Side-chain swaps in a nanobody against a Bacillota protein

The target is a Bacillota protein with a protein kinase II-like association domain, and its sequence here may cover just one domain: MNQAQIIACEERLRKAMLSSNVEVLNELIADDLLFVNQSGQIISKEADIEVHRSGNLKITKIDILEQKIRQMEKSAVTVTRVSISGTFGTESFVGELCYTRVWEYRMGNWKVVSAHCSTVT

The starting binder is a nanobody (VHH): EVQLVESGGGLVQPGGSLTLSCAASGFIFSIARMAWYRQAPGKKRELVAGISYDGITNYMDSVKGRFTISRDNAKNSVYLQMNSLRAEDTAVYYCAAFPVFPFGREYWGQGTLVTVSS

Modelled complex:
């Protein structure tokens, strides 16, 4: 397993979120995703992608403040703290989020299979 | 603009039933956590019932078995069926929304009054 591949996957995900590129998000996110958002809700892949597809979420900035990677044989855990801003509907937001993601190598591709997001106060 | 519009409040006798409704707009309802809160005169606002985007419910102890929260994502609506009403259920009932994104922002309706008295 190659840590450079995981760094590239995280960067590809960041860019896809910035551009609301649902095709790339669909490639990078496992169909059986387990995601817990900053409010403690469990979110499906479909729900996560829908906020991008609908145009209601528009992310204008994601700056990586800190990133740590623990790589295992067929998986990796990333911890990525970001400064993020954008709009949701008509409301602007700015803040810091910390993501824990689990990546799994599946059929030749790395996919996010689990994630947890927290606000950083 | 986010809007939450409650309806269905009124005067009811003890043991009676009411259904509260909340029509939502201005956010993606299908991925929002929704809740009903209430506030009685002289008391703090308290959570009555909540429902996750995928239908997982929670209730305060005093309403379990009597109240049922539900949602209809096609109508962007959340409901509170209130059965076996008691005098202590008298309060203004508020619909609240907790969208998945953005950061912890919550939205509140104007409230609908429920009065339980003889």
């Amino acid at each position: 397993m190659n840590q450079a591949q995981i760094i590239a996957c995280e960067e590809r995900l960041r860019k896809a979120m910035l551009s609301s590129n649902v095709e790339v998000l669909n490639e990078l996110i496992a169909d059986d995703l387990l995601f817990v958002n900053q409010s403690g809700q469990i979110i499906s892949k479909e729900a996560d992608i829908e906020v991008h597809r609908s145009g209601n979420l528009k992310i204008t900035k994601i700056d990586i403040l800190e990133q740590k990677i623990r790589q295992m044989e067929k998986s990796a855990v990333t911890v990525t703290r970001v400064s993020i801003s954008g709009t949701f509907g008509t409301e602007s937001f700015v803040g810091e989020l910390c993501y824990t993601r689990v990546w799994e190598y599946r059929m030749g591709n790395w996919k996010v299979v689990s994630a947890h997001c927290s606000t950083v106060t | 603009e986010v809007q939450l519009v409650e309806s269905g409040g009124g005067l009811v006798q003890p043991g009676g039933s009411l259904t509260l409704s909340c029509a939502a707009s201005g956010f993606i309802f299908s991925i929002a956590r929704m809740a009903w809160y209430r506030q009685a005169p002289g008391k703090k606002r308290e959570l009555v019932a909540g429902i996750s985007y995928d239908g997982i419910t929670n209730y305060m102890d005093s309403v379990k078995g009597r109240f049922t929260i539900s949602r209809d994502n096609a109508k962007n609506s959340v409901y509170l069926q209130m059965n076996s009403l008691r005098a202590e259920d008298t309060a203004v009932y508020y619909c609240a929304a907790f969208p998945v994104f953005p950061f912890g922002r919550e939205y509140w309706g104007q409230g609908t009054l429920v009065t339980v008295s003889s």

The site on the target includes a polar loop around Q38 and Q41, a helix carrying V51, and strands bearing hydrophobic residues such as F88, F93 and L97. Nothing here is measured in a lab: both the structures and the effects of swaps are computed. Each step makes one swap in the template, meaning the best binder so far. Residues are numbered sequentially along each chain, not by an antibody scheme.

What happens to binding when the nanobody carries Y107L in CDR3?

Prediction: Binding probably stays level, and the starting design remains the template. Leucine replaces an aromatic ring and its hydroxyl, but neither version can be placed reliably on the target, so there are no contacts to interpret.

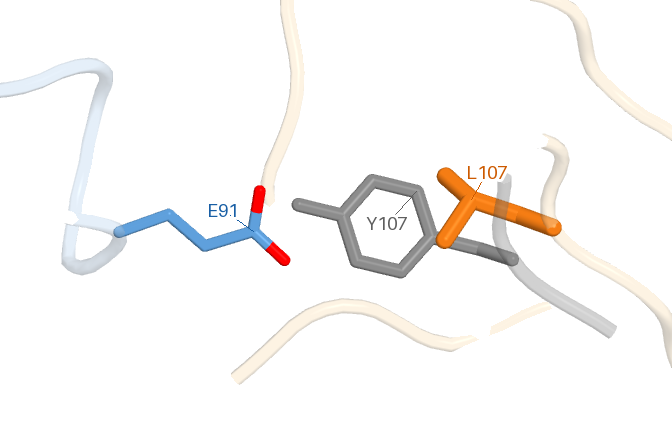
Y107L with target E91, showing the old side chain in gray, the new one in orange and the target in blue. Each close-up shows one of several predicted models, with close polar atoms joined by dashes; the text counts only contacts that most of the models share.

By the best estimate, does F98Q in CDR3 strengthen, weaken or preserve binding?

Prediction: Strengthens it, by this estimate, and F98Q enters the template. The binder now takes a defined position, with its Q98 grazing target S39 and Q41. A polar amide may suit that loop better than a bulky phenyl ring, though such light contact is only a partial explanation.

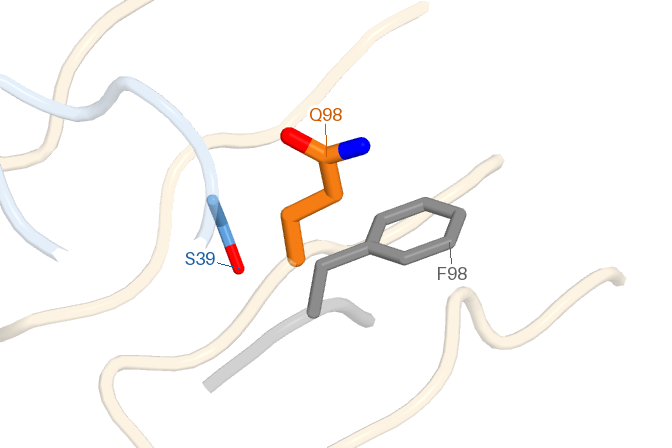
F98Q with target S39.

Briefly, what does F103Y in CDR3 do to binding?

Prediction: Impairs it, so F103 stays. The phenylalanine lies against target I84, the stretch from F93 to L97, and T119. With tyrosine, the binder no longer has a reliable placement. The added hydroxyl may be hard to accommodate on this largely nonpolar patch.

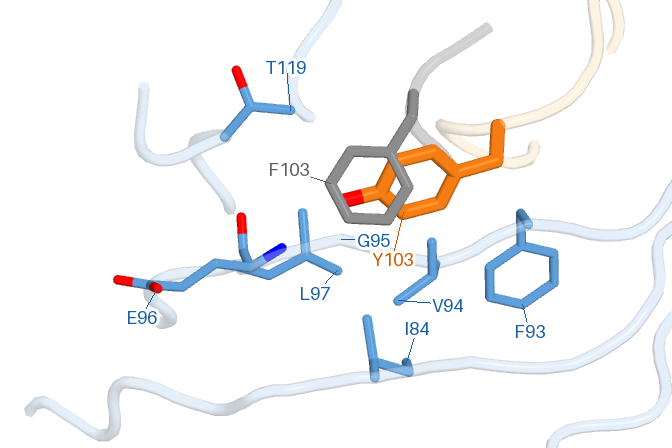
F103Y with target I84, F93 through L97, and T119.

Does I31F in CDR1 make the binder stickier?

Prediction: Yes, stickier as modelled, and the swap is kept. Isoleucine rests on target V51, while phenylalanine also reaches E50 and F88, suggesting that the larger ring fills space between helix and strand. Elsewhere, binder I28 gains target G89 and binder V100 gains target I43, while binder F103 loses target E96.

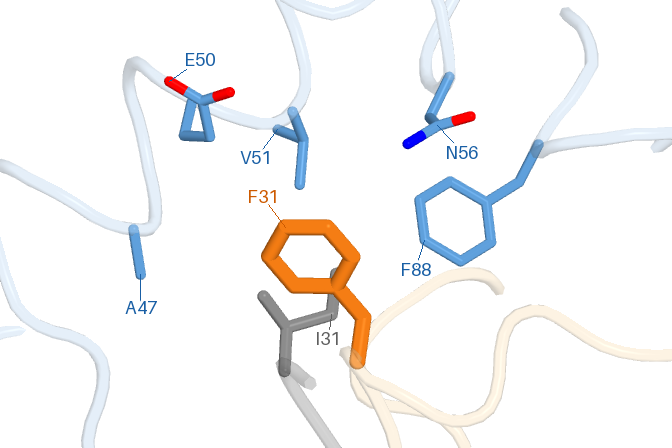
I31F with target A47, E50, V51, N56 and F88.

True or false: F103M would boost affinity for the target.

Prediction: False; computed affinity stays about level, and the template keeps F103. Methionine holds on to target F93, G95, L97 and T119 but not V94, and binder F101 gains a backbone hydrogen bond to target Q38. A flexible hydrophobic chain seems able to stand in for the ring in this template.

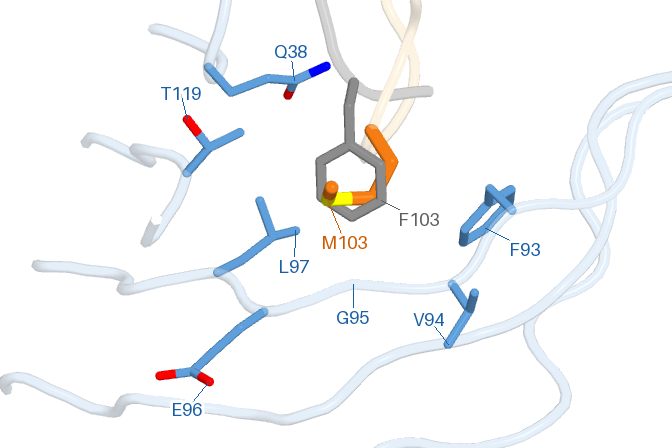
F103M with target Q38, F93 through L97, and T119.

After I28P in CDR1, does binding go down?

Prediction: No, it is expected to go up, and P28 joins the template. Proline meets the same target residues as isoleucine, N56, F88 and G89, and binder F31 now reaches target N56 too. Because proline restricts the backbone, it may hold the loop in a shape that fits this surface.

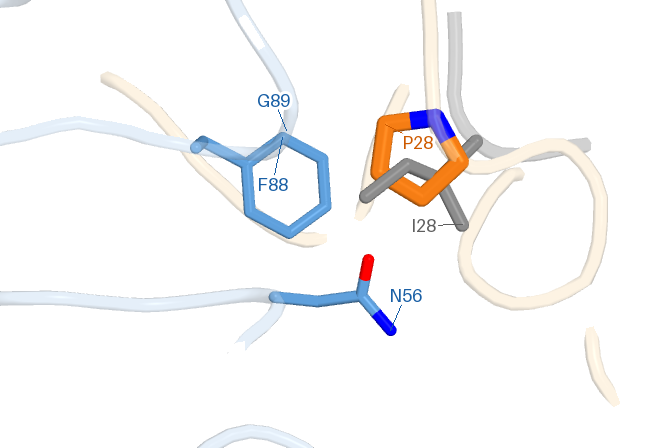
I28P with target N56, F88 and G89.

What happens to binding when CDR1 carries R33N?

Prediction: Binding probably deteriorates, so R33 is retained. Both side chains only brush target Q41. However, binder Q98 and P99 lose their backbone hydrogen bonds to that residue, even as binder F101 picks up target I43 and D48. The long arginine may help position CDR3 in a way the shorter asparagine cannot.

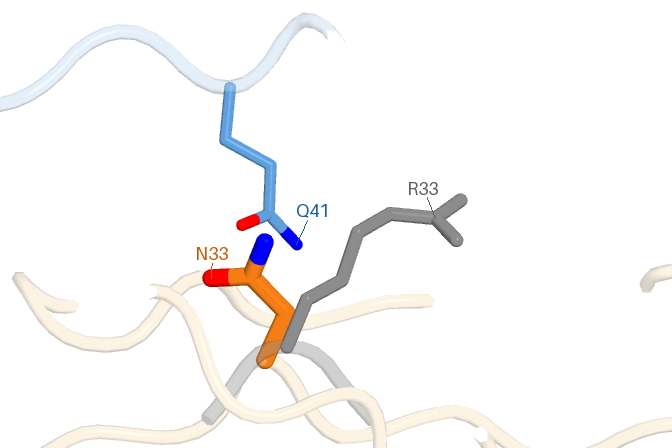
R33N with target Q41.

Is R105H in CDR3 likely to strengthen, weaken or preserve binding?

Prediction: Strengthens it, by this estimate, and H105 is carried forward. Arginine forms a salt bridge with target E91, whereas histidine makes no lasting contact with the target, and binder P102 also comes away from target F88. The contacts do not explain the gain.

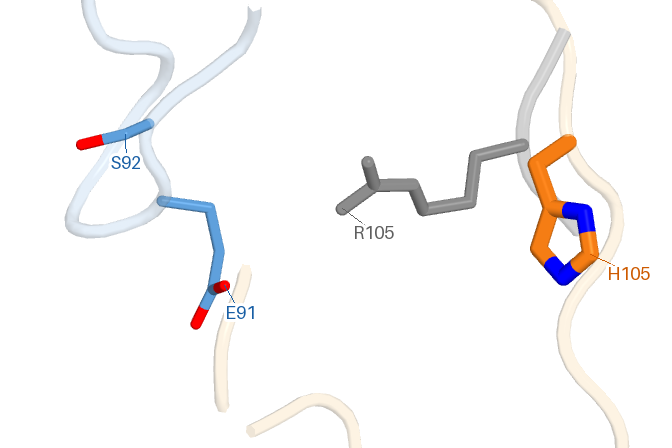
R105H with target E91 and S92.

In short, how does F103Y affect binding in this template?

Prediction: Impairs it greatly, and the swap is dropped. Tyrosine keeps target F93, V94, G95 and L97 and hydrogen-bonds to the backbone of target E96, but gives up I84 and T119. Among other shifts, binder F101 loses target L57, and backbone hydrogen bonds form at binder G26 and F101 while breaking at binder E1 and V100. Satisfying the hydroxyl may pull the ring out of its hydrophobic seat.

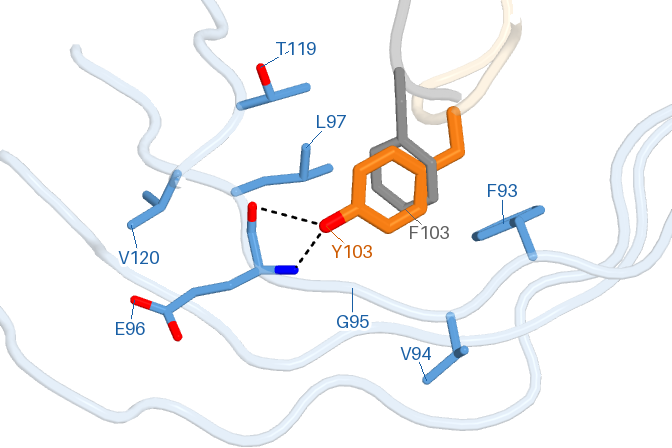
F103Y with target F93 through L97, T119 and V120.

Does P99S in CDR3 make the binder stickier?

Prediction: No, far less sticky as modelled, so P99 stays. Proline sits against target F88, while serine instead makes a backbone hydrogen bond to target Q41. Nearby, binder F101 cedes target L97 to binder P102, which loses its backbone bond to target Q38. Proline probably supplies both a nonpolar surface and stiffness to the loop.

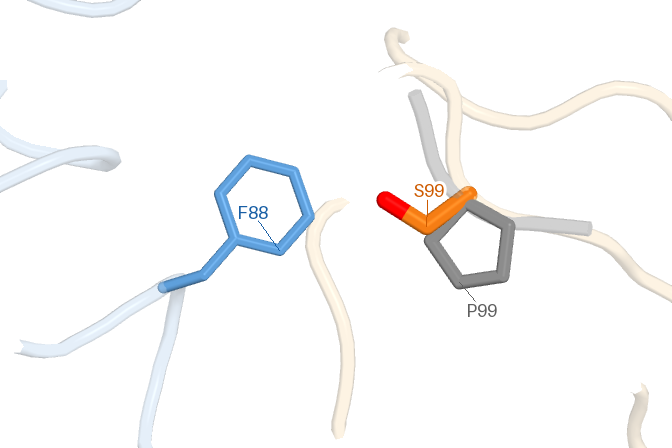
P99S with target F88.

True or false: V100S in CDR3 would raise affinity.

Prediction: False; computed affinity goes down, and V100 remains. Valine presses on target I43 while its backbone hydrogen-bonds to target N37 and Q38. Serine keeps the N37 bond and adds one to target Q41, but loses I43 and Q38. The new polar contact apparently does not repay those losses.

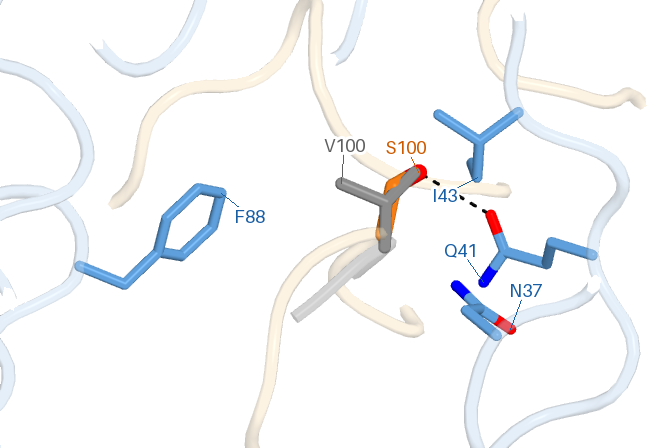
V100S with target N37, Q41, I43 and F88.

Does binding go down after V100Q?

Prediction: Yes, it is expected to fall sharply, leaving the template unchanged. Glutamine keeps target I43 and the backbone bond to Q38 but loses the bond to N37. Binder F101 also loses target L97, and binder P102 its bond to target Q38. A long polar chain here may unsettle the neighbouring residues.

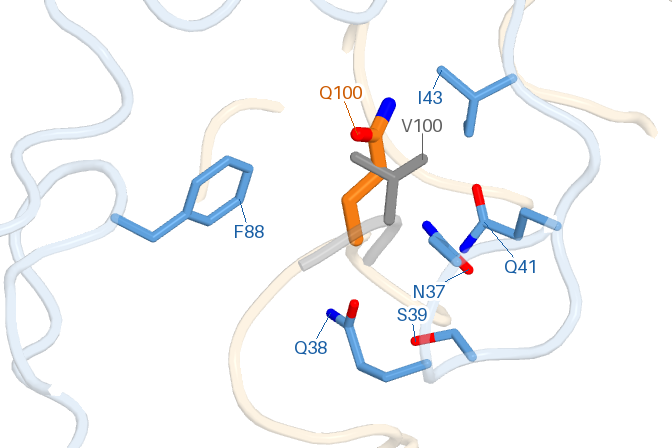
V100Q with target N37, Q38, S39, Q41, I43 and F88.

What becomes of binding when the nanobody carries V100Y?

Prediction: It probably deteriorates, and valine is kept. Tyrosine preserves valine's contacts, adds packing against target V51 and F88, and hydrogen-bonds to target D48, although binder E1 loses its backbone bond to target E91. The local contacts do not account for the decline; the ring may simply be too bulky or polar for this position.

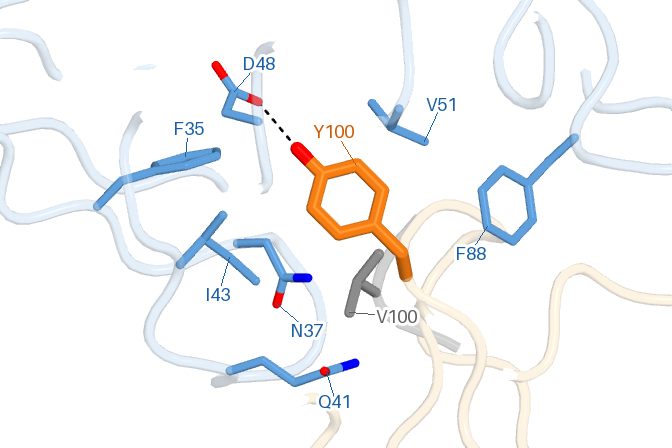
V100Y with target residues including N37, I43, D48, V51 and F88.

Would F103Q strengthen, weaken or preserve binding?

Prediction: Weakens it, by this estimate, so the swap is set aside. Where phenylalanine spreads across the target from I84 to L97 and T119, glutamine only skims Q38, F93 and V94. Binder F101 loses target L97 as well. An amide seems a poor match for this hydrophobic surface.

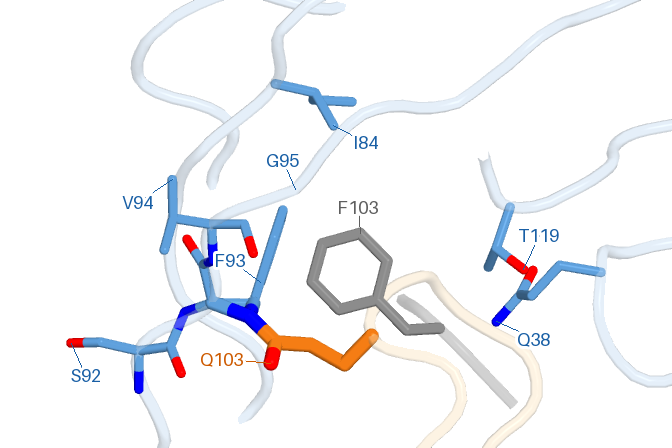
F103Q with target residues including Q38, I84, F93, V94 and T119.

Briefly, what does F101Y in CDR3 do to binding?

Prediction: Impairs it, and F101 stays. Phenylalanine nestles among target L57, F88, F93 and L97, while tyrosine keeps only L57 and F88. Binder V100 and P102 also lose their backbone bonds to target Q38. Burying a hydroxyl is costly, which may force the ring and its loop to shift.

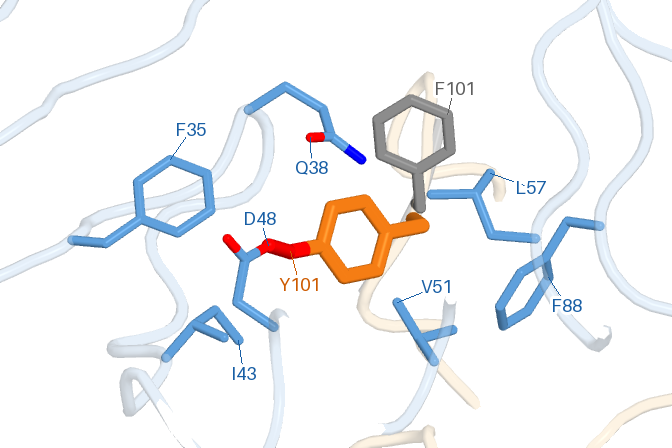
F101Y with target residues including Q38, D48, L57 and F88.

Does G26Y in CDR1 make the binder stickier?

Prediction: No, less sticky as modelled, so glycine remains. Glycine lightly touches target T90 and E91, and tyrosine, for all its size, merely grazes T90. Binder E1 loses its backbone bond to target E91, which binder V2 now leans on. The loop may need glycine's small size or backbone freedom.

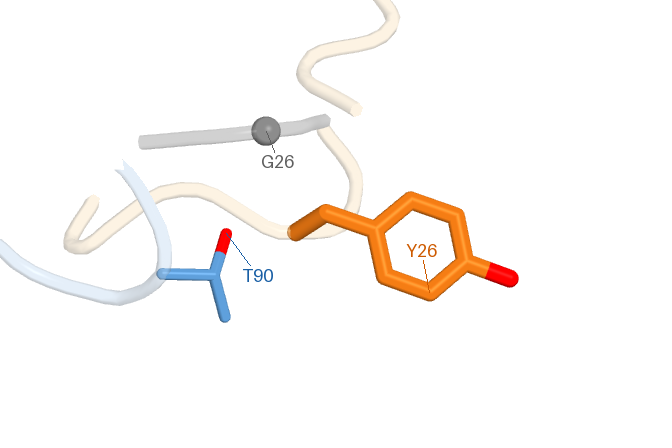
G26Y with target T90.

True or false: F103M would boost affinity now that the template carries P28 and H105.

Prediction: False; computed affinity goes down, and F103 is retained. Methionine covers target F93, G95 and L97 but loses I84, V94 and T119. In the earlier template, where this swap makes little difference, methionine keeps T119 and phenylalanine has no I84 contact to lose. How well it substitutes seems to depend on the rest of the binder.

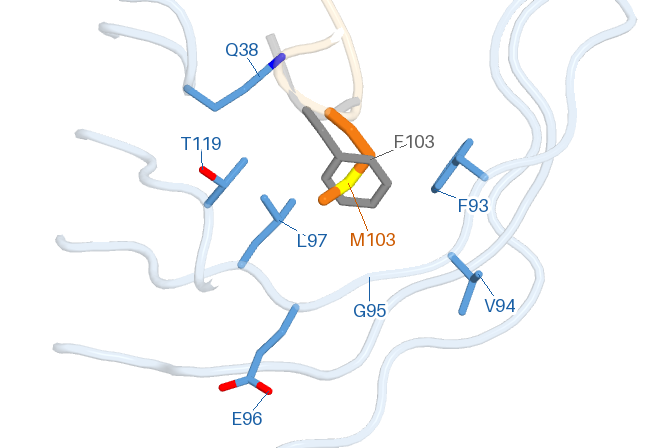
F103M with target Q38, F93 through L97, and T119.

After F101N, does binding go down?

Prediction: Yes, it is expected to, and the template stands. Asparagine retains target F88 and makes a backbone bond to target Q38, but loses L57, F93 and L97. Binder V100 and P102 gain some packing but lose their own bonds to target Q38. A short polar side chain probably cannot fill the ring's hydrophobic niche.

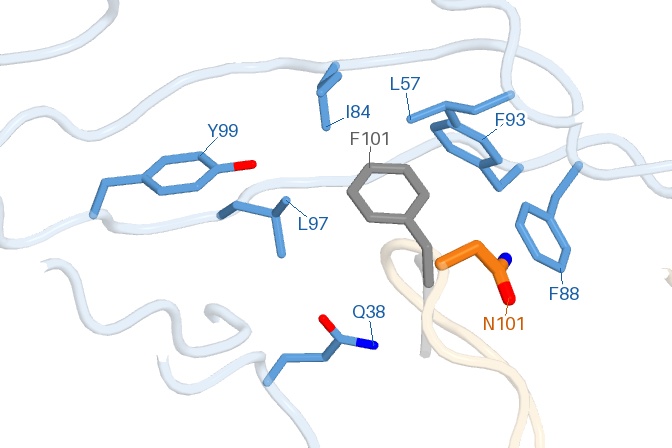
F101N with target residues including Q38, L57, F88, F93 and L97.

The best design overall carries I28P, I31F, F98Q and R105H. It ranks far above the start, and its interface is predicted with moderate confidence. Its sequence is: EVQLVESGGGLVQPGGSLTLSCAASGFPFSFARMAWYRQAPGKKRELVAGISYDGITNYMDSVKGRFTISRDNAKNSVYLQMNSLRAEDTAVYYCAAQPVFPFGHEYWGQGTLVTVSS

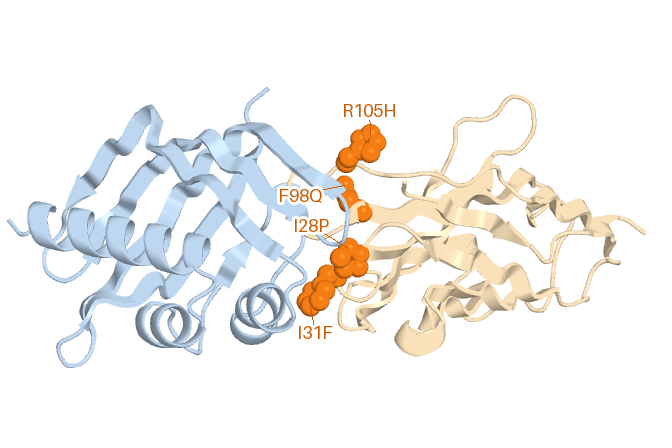
The whole final complex, with the target in pale blue, the binder in pale orange and side chains that differ from the start as orange spheres.

What does this target want from a binder?

The predictions favor a hydrophobic CDR3 tip, from binder P99 to F103. They prefer proline at 99 against target F88, and a compact, nonpolar valine at 100 against target I43. Phenylalanine suits both 101, among target L57, F88, F93 and L97, and 103, across target I84, F93, L97 and T119. The binder's backbone at 98, 100 and 102 supplies hydrogen bonds to the target loop from N37 to Q41, beside which glutamine at 98 does better than phenylalanine.

In CDR1, the predictions favor glycine at 26, proline at 28, phenylalanine at 31 against the target helix, and arginine over asparagine at 33. Binder Y53 in CDR2 also meets target I43, S44 and A47, though no swap tests it. Histidine is preferred to arginine at 105, even at the cost of a salt bridge.

The swaps to avoid, by these predictions, are polar replacements at binder 99, 100, 101 and 103, including the single hydroxyl that turns phenylalanine into tyrosine. Several of them make a new hydrogen bond and still rank lower, which suggests that nonpolar fit and loop shape matter more here than an extra polar contact.